Scientist: The target is a polyketide cyclase from Chloroflexota, with the sequence: MPQAQASIVIARDPDRIFAITNDIARWPELFKEYRGARVLSFERDGRFARIEFELTNEEGETWQSWRILDYAKREAIAQRGNPKFPFFYMHLTWTYQPVDGGVLMTWIQDFEMDPKAPVSNEQVLKRMTNHMQSNQEHFKAILEAMPETAL

The starting minibinder is: MERKFTDEEIEELYELLKEIDENEENRSELKKKFRKRLEEIEKEFTEEDEEELIIVKFFLNFLSADMPLADFLEEIFADFFKRRR

Here is the predicted structure of the unmutated complex.
């Protein structure tokens, strides 16, 4: 089953990085491609939280998504919603492992392309991995440049 | 059945994808131009133009996705429409 994975070390406190990278309202500061992000609901039951939210791209298109946080494991999971095409499905997992000098942030995307899409899983896997790496470099640059009071 | 992409439309869209790939500083504006032009062309298709509509949906959904894929889209576009020289 196709799986893209990318990791990067961010030289900051693991709990702070887990919190800020999952602070959906701040995603326009962290991702190049989002113009807006709005939290619709946040429900926390101790260890777990569920976030419903809305993203807006640079072209002004808006869609809703969700994310579940696991505060004990420092993990987040999400799923590509509608429109799913050209994906048949895509599931996202972000993990945060404390390491010497900071936190190892890992993004995992499990997917299959829709049979009607004019691309193969292998073609997308290569490009998706490069994209994930590029976005992680962008995250690292921003987060390491932020003053501690902004985290 | 009645409507396919014209050669002029294909060339126009292909040139926009090349510009998106080559021009980082204007990439967002170029993506908007590509999207707008593709949407204009889409309006000329009907339900019966299923293959063309699938192509349009692929490019629009992929271009809007969080994917750094201009060179990939350029490659797929060329394969899909077969370059004319």
């Amino acid at each position: 089953m196709p799986q893209a994975q990318a990791s990067i070390v961010i030289a900051r406190d693991p709990d702070r990085i887990f919190a800020i990278t999952n602070d959906i309202a701040r995603w326009p500061e962290l991702f190049k491609e989002y113009r807006g992000a709005r939290v619709l609901s946040f429900e926390r039951d101790g260890r777990f939280a569920r976030i419903e939210f809305e993203l807006t791209n640079e072209e002004g298109e808006t869609w809703q998504s969700w994310r579940i946080l696991d505060y004990a494991k420092r993990e987040a999971i999400a799923q590509r919603g509608n429109p799913k095409f050209p994906f048949f499905y895509m599931h996202l997992t972000w993990t945060y492992q404390p390491v010497d000098g900071g936190v190892l942030m890992t993004w995992i995307q499990d997917f299959e392309m829709d049979p009607k899409a004019p691309v193969s899983n292998e073609q997308v896997l290569k490009r998706m991995t490069n994209h994930m790496q590029s976005n992680q470099e962008h995250f690292k640059a921003i987060l390491e440049a932020m003053p501690e009071t902004a985290l | 059945m009645e409507r396919k992409f014209t050669d002029e439309e294909i060339e126009e869209l292909y040139e926009l994808l090349k510009e998106i790939d080559e021009n980082e500083e204007n990439r967002s504006e170029l993506k908007k131009k590509f999207r707008k032009r593709l949407e204009e062309i889409e309006k000329e298709f009907t339900e019966e133009d299923e293959e063309e509509l699938i192509i349009v949906k692929f490019f629009l959904n992929f271009l809007s996705a969080d994917m750094p894929l201009a060179d990939f889209l350029e490659e797929i576009f060329a394969d899909f429409f077969k370059r004319r020289r």

Colleague: All the structures and binding effects here are computed predictions, not laboratory measurements.

Scientist: The first step changes the binder by S28->N/R35->Y/K57->M/N61->V. S28 grazes target E58 and E59, and R35 forms a salt bridge with target E61. K57 and N61 rest on target F85, with N61 also touching target P83 and hydrogen-bonding to the F85 backbone. Is binding lost?

Colleague: Yes, predicted binding declines sharply, and no reliable bound arrangement emerges. Losing the salt bridge and hydrogen bond may contribute, but no single change can be blamed.

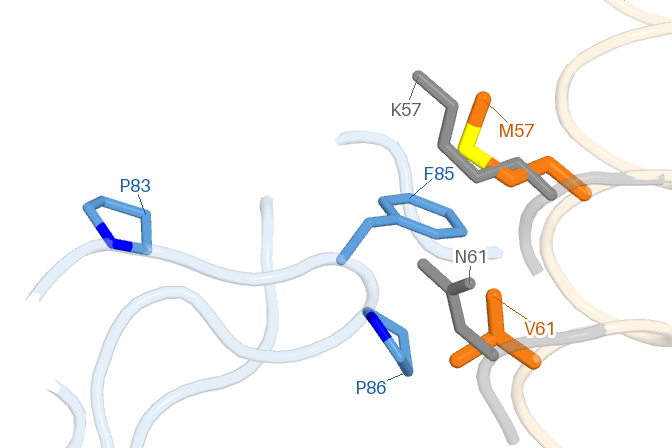
N61->V and K57->M are shown near target P83, F85 and P86, with old side chains gray, new ones orange and target residues blue. The close-ups each come from a single predicted structure, whose polar contacts are dashed; a bond that most other predictions lack is treated as absent in the text.

Scientist: Back on the starting design, L69 brushes target R127 and D71 forms a salt bridge with it. Give me a call on L69->E/D71->G: keep, cut, or indifferent?

Colleague: Indifferent; predicted binding is flat, so the start remains the incumbent, our best design so far. E69 still only brushes R127, and G71 has no lasting contact, suggesting the aspartate's bridge adds little.

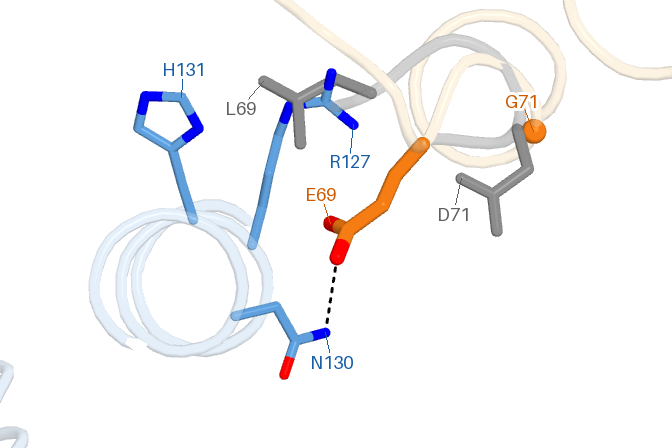
L69->E/D71->G is shown near target R127, N130 and H131, with the old binder laid onto the new pose.

Scientist: What about N61->W alone, replacing the asparagine that meets target P83 and F85? Does it retain less affinity than the incumbent?

Colleague: No, it is predicted to retain about the same, and isn't adopted. The binder shifts, W61 lies on target P86 and F87, and binder R35 gains a salt bridge to target E59. These may offset the lost hydrogen bond.

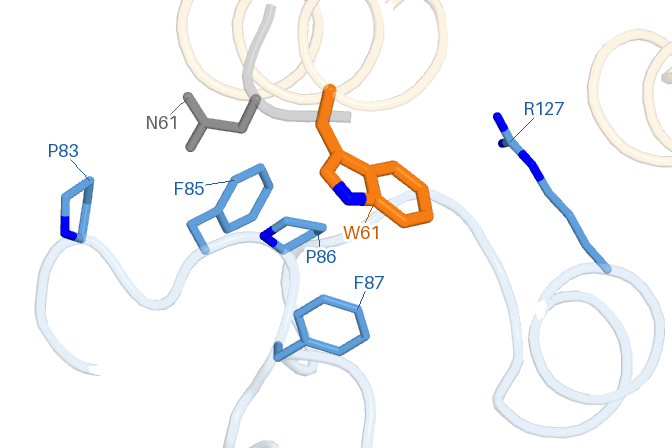
N61->W is shown with target P83, F85, P86 and F87.

Scientist: Binder M67 touches target M128, P68 touches target H131, and L69 and D71 face target R127. With M67->Y/P68->S/L69->Y/D71->Q, does the binder become less sticky?

Colleague: No, it is modelled as about equally sticky, so the incumbent stays. Y67 reaches target M90, the S68 backbone hydrogen-bonds to H131, and the other two make no stable contact. This loop seems able to trade contacts.

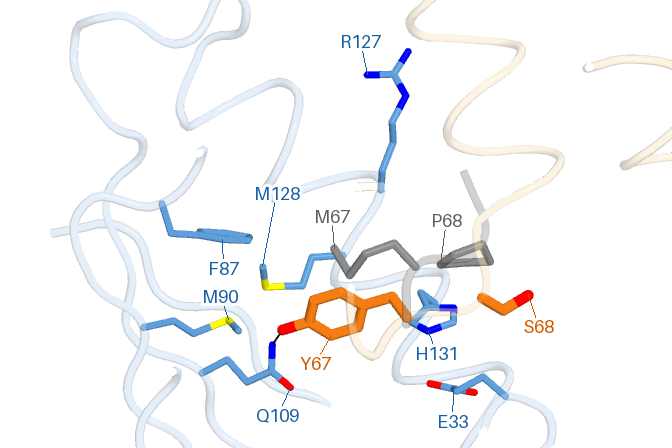
M67->Y and P68->S are shown with target M90, M128 and H131.

Scientist: Binder F58 nestles against target F85, P86, P118 and V119, while N61 meets target P83 and F85. A65 skims target R80, and I76 touches V119. If the binder carried F58->E/N61->W/A65->Q/I76->N, would binding get stronger?

Colleague: No, it is expected to weaken greatly, with no dependable pose. Since N61->W is tolerated alone, I suspect the charged and polar replacements at 58 and 76, which would face a greasy surface.

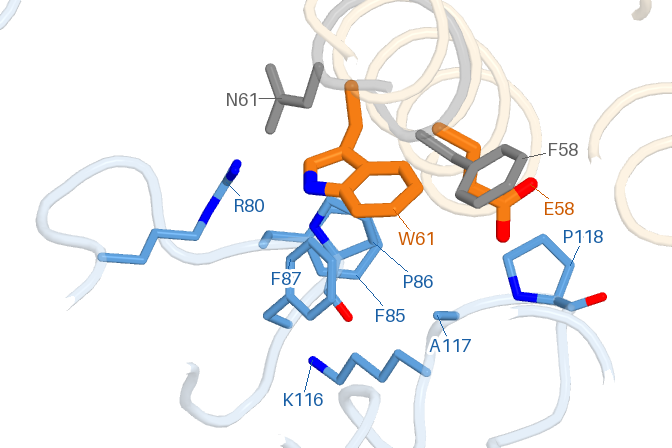
N61->W and F58->E are shown near target F85, P86 and P118, with the variant laid onto the earlier design's pose.

Scientist: Next is K57->H/D66->L/E75->W/F80->E. On the target, K57 touches F85, D66 grazes E33, Y34 and H131, E75 pairs with R127, and F80 touches P118. Is this variant worth pursuing?

Colleague: Not for binding; the prediction is essentially unchanged. In a shifted pose, H57 keeps F85, L66 meets target R127 and M128, W75 meets target Q123 and R127, and E80 loses contact. Gains and losses may cancel.

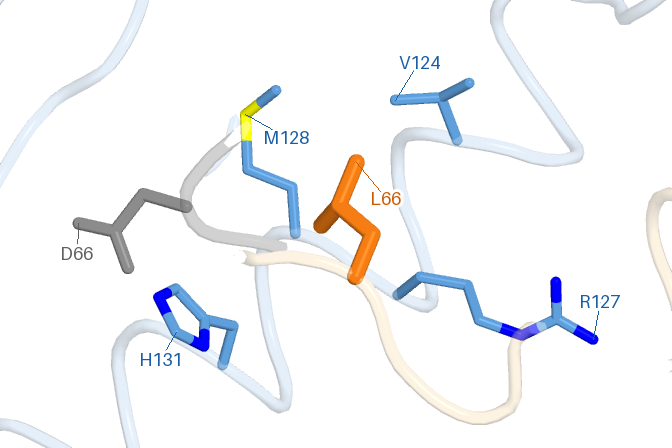
D66->L is shown near target R127, M128 and H131, with the old binder laid onto the new pose.

Scientist: Binder S28 hardly reaches target E58 and E59, and D71 pairs with target R127. Is binding lost with S28->V/D71->E?

Colleague: No, a large gain is predicted, and this becomes the incumbent. V28 sits against both glutamates, E71 keeps the bridge, and binder R35 adds one to E59. Valine may cover the glutamates' carbon stems while the longer acid reaches R127 more comfortably, but their contributions can't be separated.

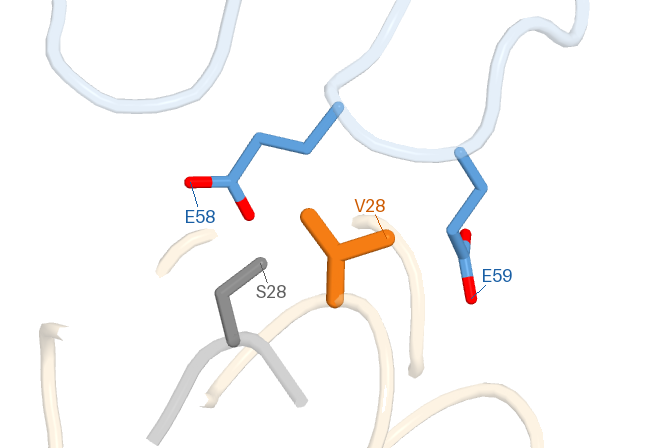
S28->V is shown beside target E58 and E59.

Scientist: In this incumbent, D66 presses against target E33 and H131, and its backbone hydrogen-bonds to H131. Your call on D66->G: keep, cut, or indifferent?

Colleague: Keep; computed binding improves, so G66 carries forward. It only skims H131, which now bonds to the backbone of binder A65. Relieving repulsion from the acidic E33 is the likely benefit. D66->L also removed that charge, but in another pose and among other changes.

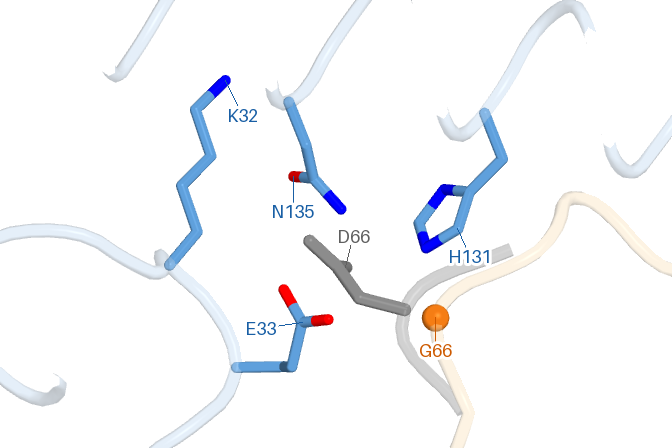
D66->G is shown with target K32, E33, H131 and N135.

Scientist: Binder L30 has no lasting contact, E50 pairs with target K116, S64 hydrogen-bonds to target N57 and E59, and E71 pairs with target R127. Does L30->R/E50->G/S64->D/E71->D retain less affinity?

Colleague: Yes, it retains less in the prediction and is dropped. Both salt bridges disappear, R30 finds no partner, and D64 puts negative charge beside E59. Poorer charge matching is a plausible collective cause.

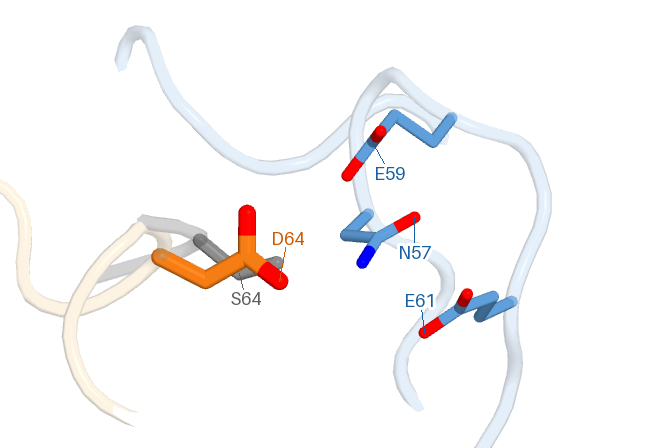
S64->D is shown with target N57, E59 and E61.

Scientist: E24, in a binder loop, forms a salt bridge with target K32. With E24->G, does the binder become less sticky?

Colleague: Yes, it is modelled as less sticky, so E24 stays. Glycine makes no stable contact, and binder K31 also loses its bridge to target E58. The glutamate may anchor this edge, and glycine may loosen the loop too.

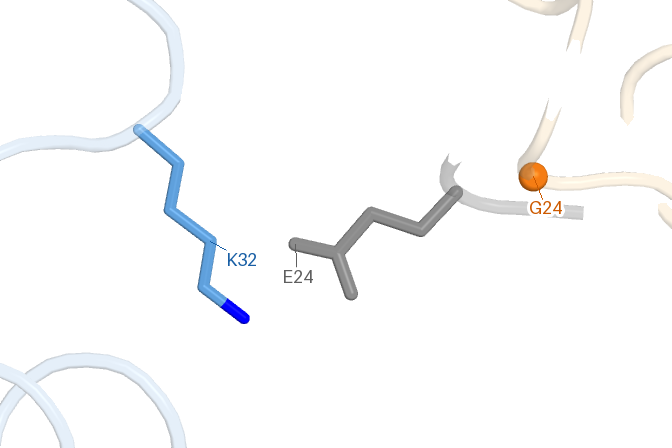
E24->G is shown beside target K32.

Scientist: Binder R27 and E50 pair with target E58 and K116, respectively. F62 lies on target P86 and F87, and L63 grazes target E59. Would R27->N/E50->A/F62->V/L63->H strengthen binding?

Colleague: No, it would weaken greatly, according to the prediction. The binder shifts, positions 27, 50 and 62 disengage, and H63 still only grazes E59. Losing two bridges and a bulky nonpolar contact together probably explains it.

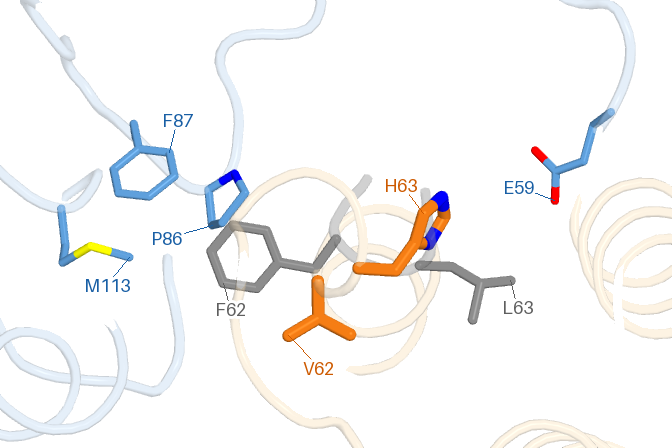
F62->V and L63->H are shown with target E59, P86 and F87.

Scientist: F62->Y alone adds a hydroxyl to the ring lying on target P86 and F87. Is that worth pursuing?

Colleague: No, it is predicted to bind far worse. Y62 touches the same residues, though binder A65 loses its hydrogen bond to target H131. The contacts don't explain so large a drop; perhaps this nonpolar patch can't accommodate a hydroxyl.

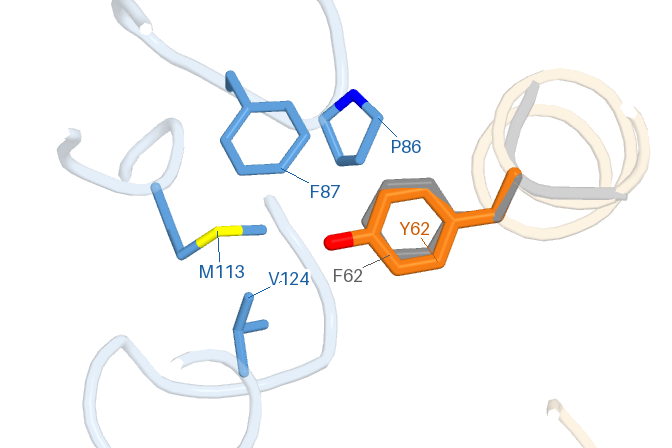
F62->Y is shown with target P86, F87, M113 and V124.

Scientist: K31, on the binder's second helix, pairs with target E58 and leans on target E59. Is binding lost with K31->L?

Colleague: Yes, computed binding declines steeply, so lysine stays. Leucine still touches E59 but cannot form the salt bridge, and binder E24 loses its bridge to target K32. This acidic patch appears to need positive charge here as well as packing.

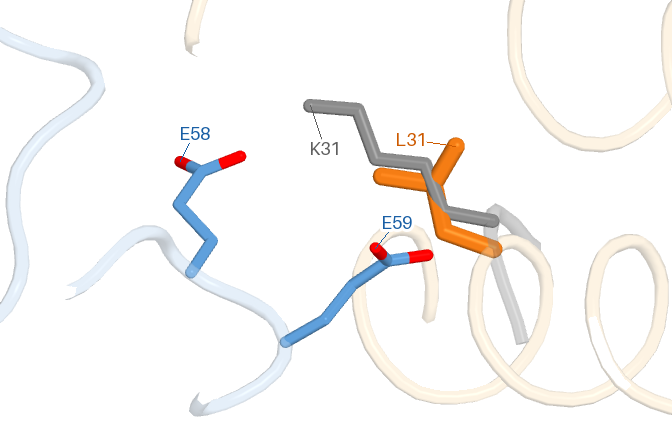
K31->L is shown beside target E58 and E59.

Scientist: Binder K57 touches target F85, and F62 touches target P86 and F87. The A65 backbone bonds to target H131, which G66 skims. Keep, cut, or indifferent on K57->E/F62->M/A65->F/G66->N?

Colleague: Keep; predicted binding improves, making this the incumbent. E57 retains F85, M62 retains P86, and the N66 backbone bonds to H131. F65 spreads across target P83, F87 and M90. Its ring may cover surface that alanine can't reach while methionine keeps position 62 nonpolar, though no change is isolated.

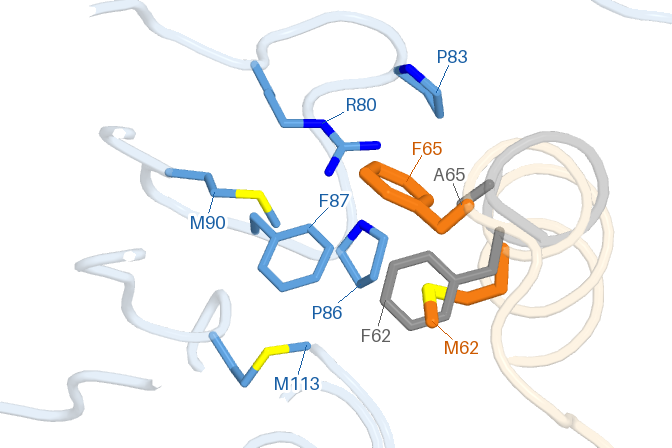
A65->F and F62->M are shown with target P83, P86, F87 and M90.

Scientist: Binder V28 sits against target E58 and E59, and I55 against target P118. Does V28->E/I55->V retain less affinity than the new incumbent?

Colleague: Yes, it is expected to retain less. V55 still touches P118, but E28 brings its charge close to both glutamates, and binder R27 and K31 lose their bridges to E58. Repulsion is the likelier explanation, although the smaller valine could contribute.

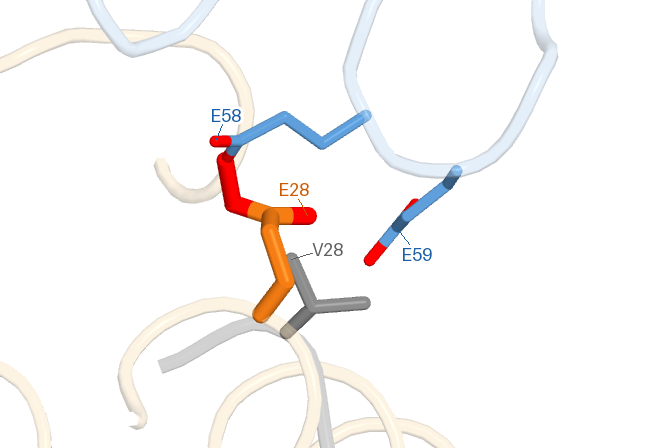
V28->E is shown beside target E58 and E59.

Scientist: Binder R27 and K31 both pair with target E58. F58 covers target P86, P118 and V119, and N61 meets target P83 and the F85 backbone. With R27->Q/K31->N/F58->L/N61->Y, does the binder become less sticky?

Colleague: Yes, far less sticky by prediction, with no trustworthy pose to read contacts from. Removing two positive charges while reshaping the nonpolar centre may undermine two patches at once.

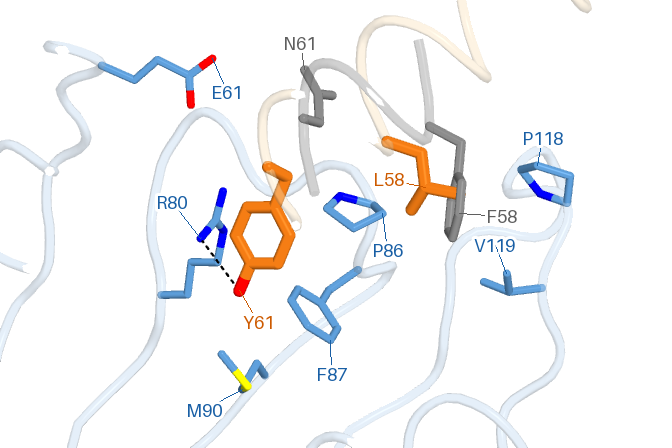
N61->Y and F58->L are shown with target P86, F87, P118 and V119.

Scientist: R27->E/K31->E reverses both binder charges facing target E58, including the lysine that also touches target E59. Would binding get stronger?

Colleague: No, modelled binding weakens instead. E27 has no lasting contact, and E31 lies near the like-charged E59, so repulsion probably replaces attraction. The contacts don't explain why the drop is milder than with K31->L, though the incumbents differ.

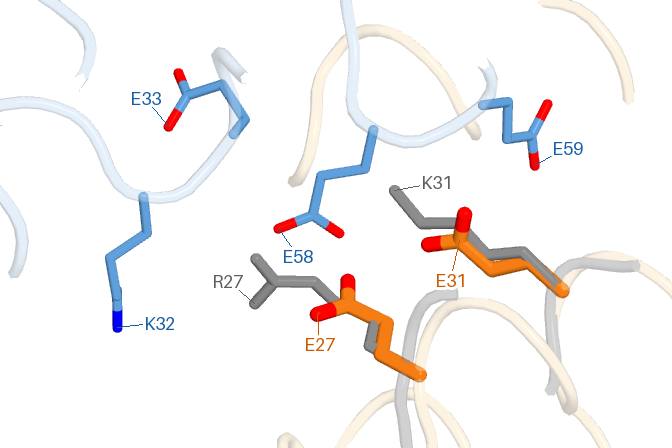
R27->E/K31->E is shown with target K32, E33, E58 and E59.

Scientist: Binder R35 bridges to target E59 and E61, and M67 lies against target R127, M128 and H131. Is R35->L/M67->Q worth pursuing?

Colleague: No, it is computed to bind worse. L35 disengages and Q67 keeps only H131. Either the lost charge pairs or the reduced nonpolar packing could be responsible.

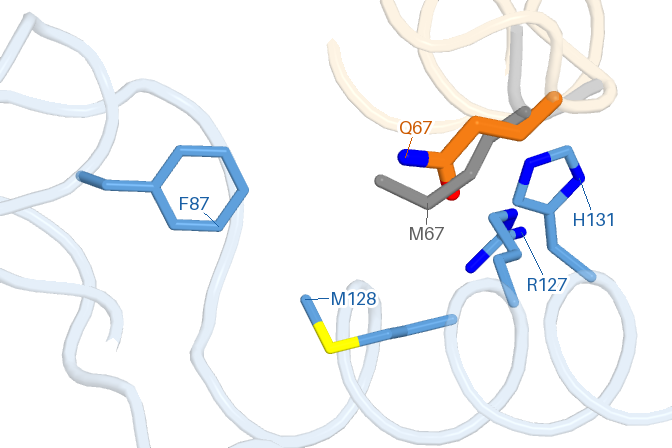
M67->Q is shown with target F87, R127, M128 and H131.

Scientist: Which design comes out best overall?

Colleague: The incumbent carrying S28->V/K57->E/F62->M/A65->F/D66->N/D71->E. It is predicted to bind far better than the start, with a confidently modelled interface. Its sequence is: MERKFTDEEIEELYELLKEIDENEENRVELKKKFRKRLEEIEKEFTEEDEEELIIVEFFLNMLSFNMPLAEFLEEIFADFFKRRR

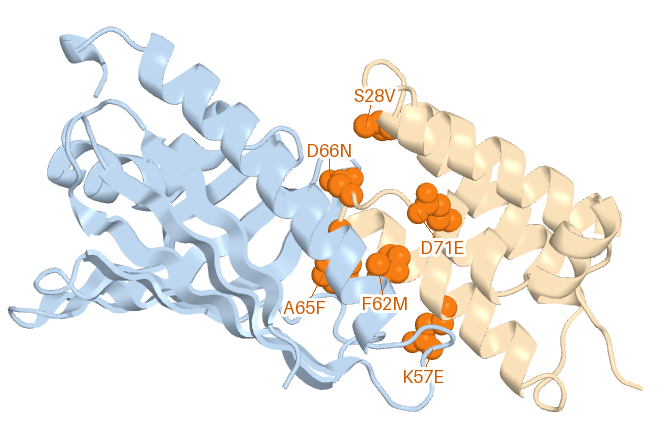
The whole final complex is shown with the target pale blue, the binder pale orange and side chains that differ from the start as orange spheres.

Scientist: So what does this target want from a binder?

Colleague: The predictions favor positive side chains at binder positions 27, 31 and 35, facing target E58, E59 and E61, with a compact nonpolar valine at 28. They also favor an acid at binder position 24, opposite target K32. Single changes support E24 and K31 directly; the others rest on combined changes.

At the centre, they favor binder F58, M62 and F65 over the nonpolar surface formed by target P83, P86, F87, M90, P118 and V119. Binder N61 hydrogen-bonds to the target F85 backbone, though tryptophan is tolerated there. Along the target's helix, binder M67 and F72 supply nonpolar packing, E71 and E75 pair with target R127, and an uncharged residue at 66 sits by target H131.

They disfavor acids at binder positions 28, 31, 64 and 66, close to the target's glutamates, and a tyrosine at 62. Variants that shrink the central nonpolar side chains to valine or leucine, or put a charge at 58, also fare poorly, although always alongside other changes.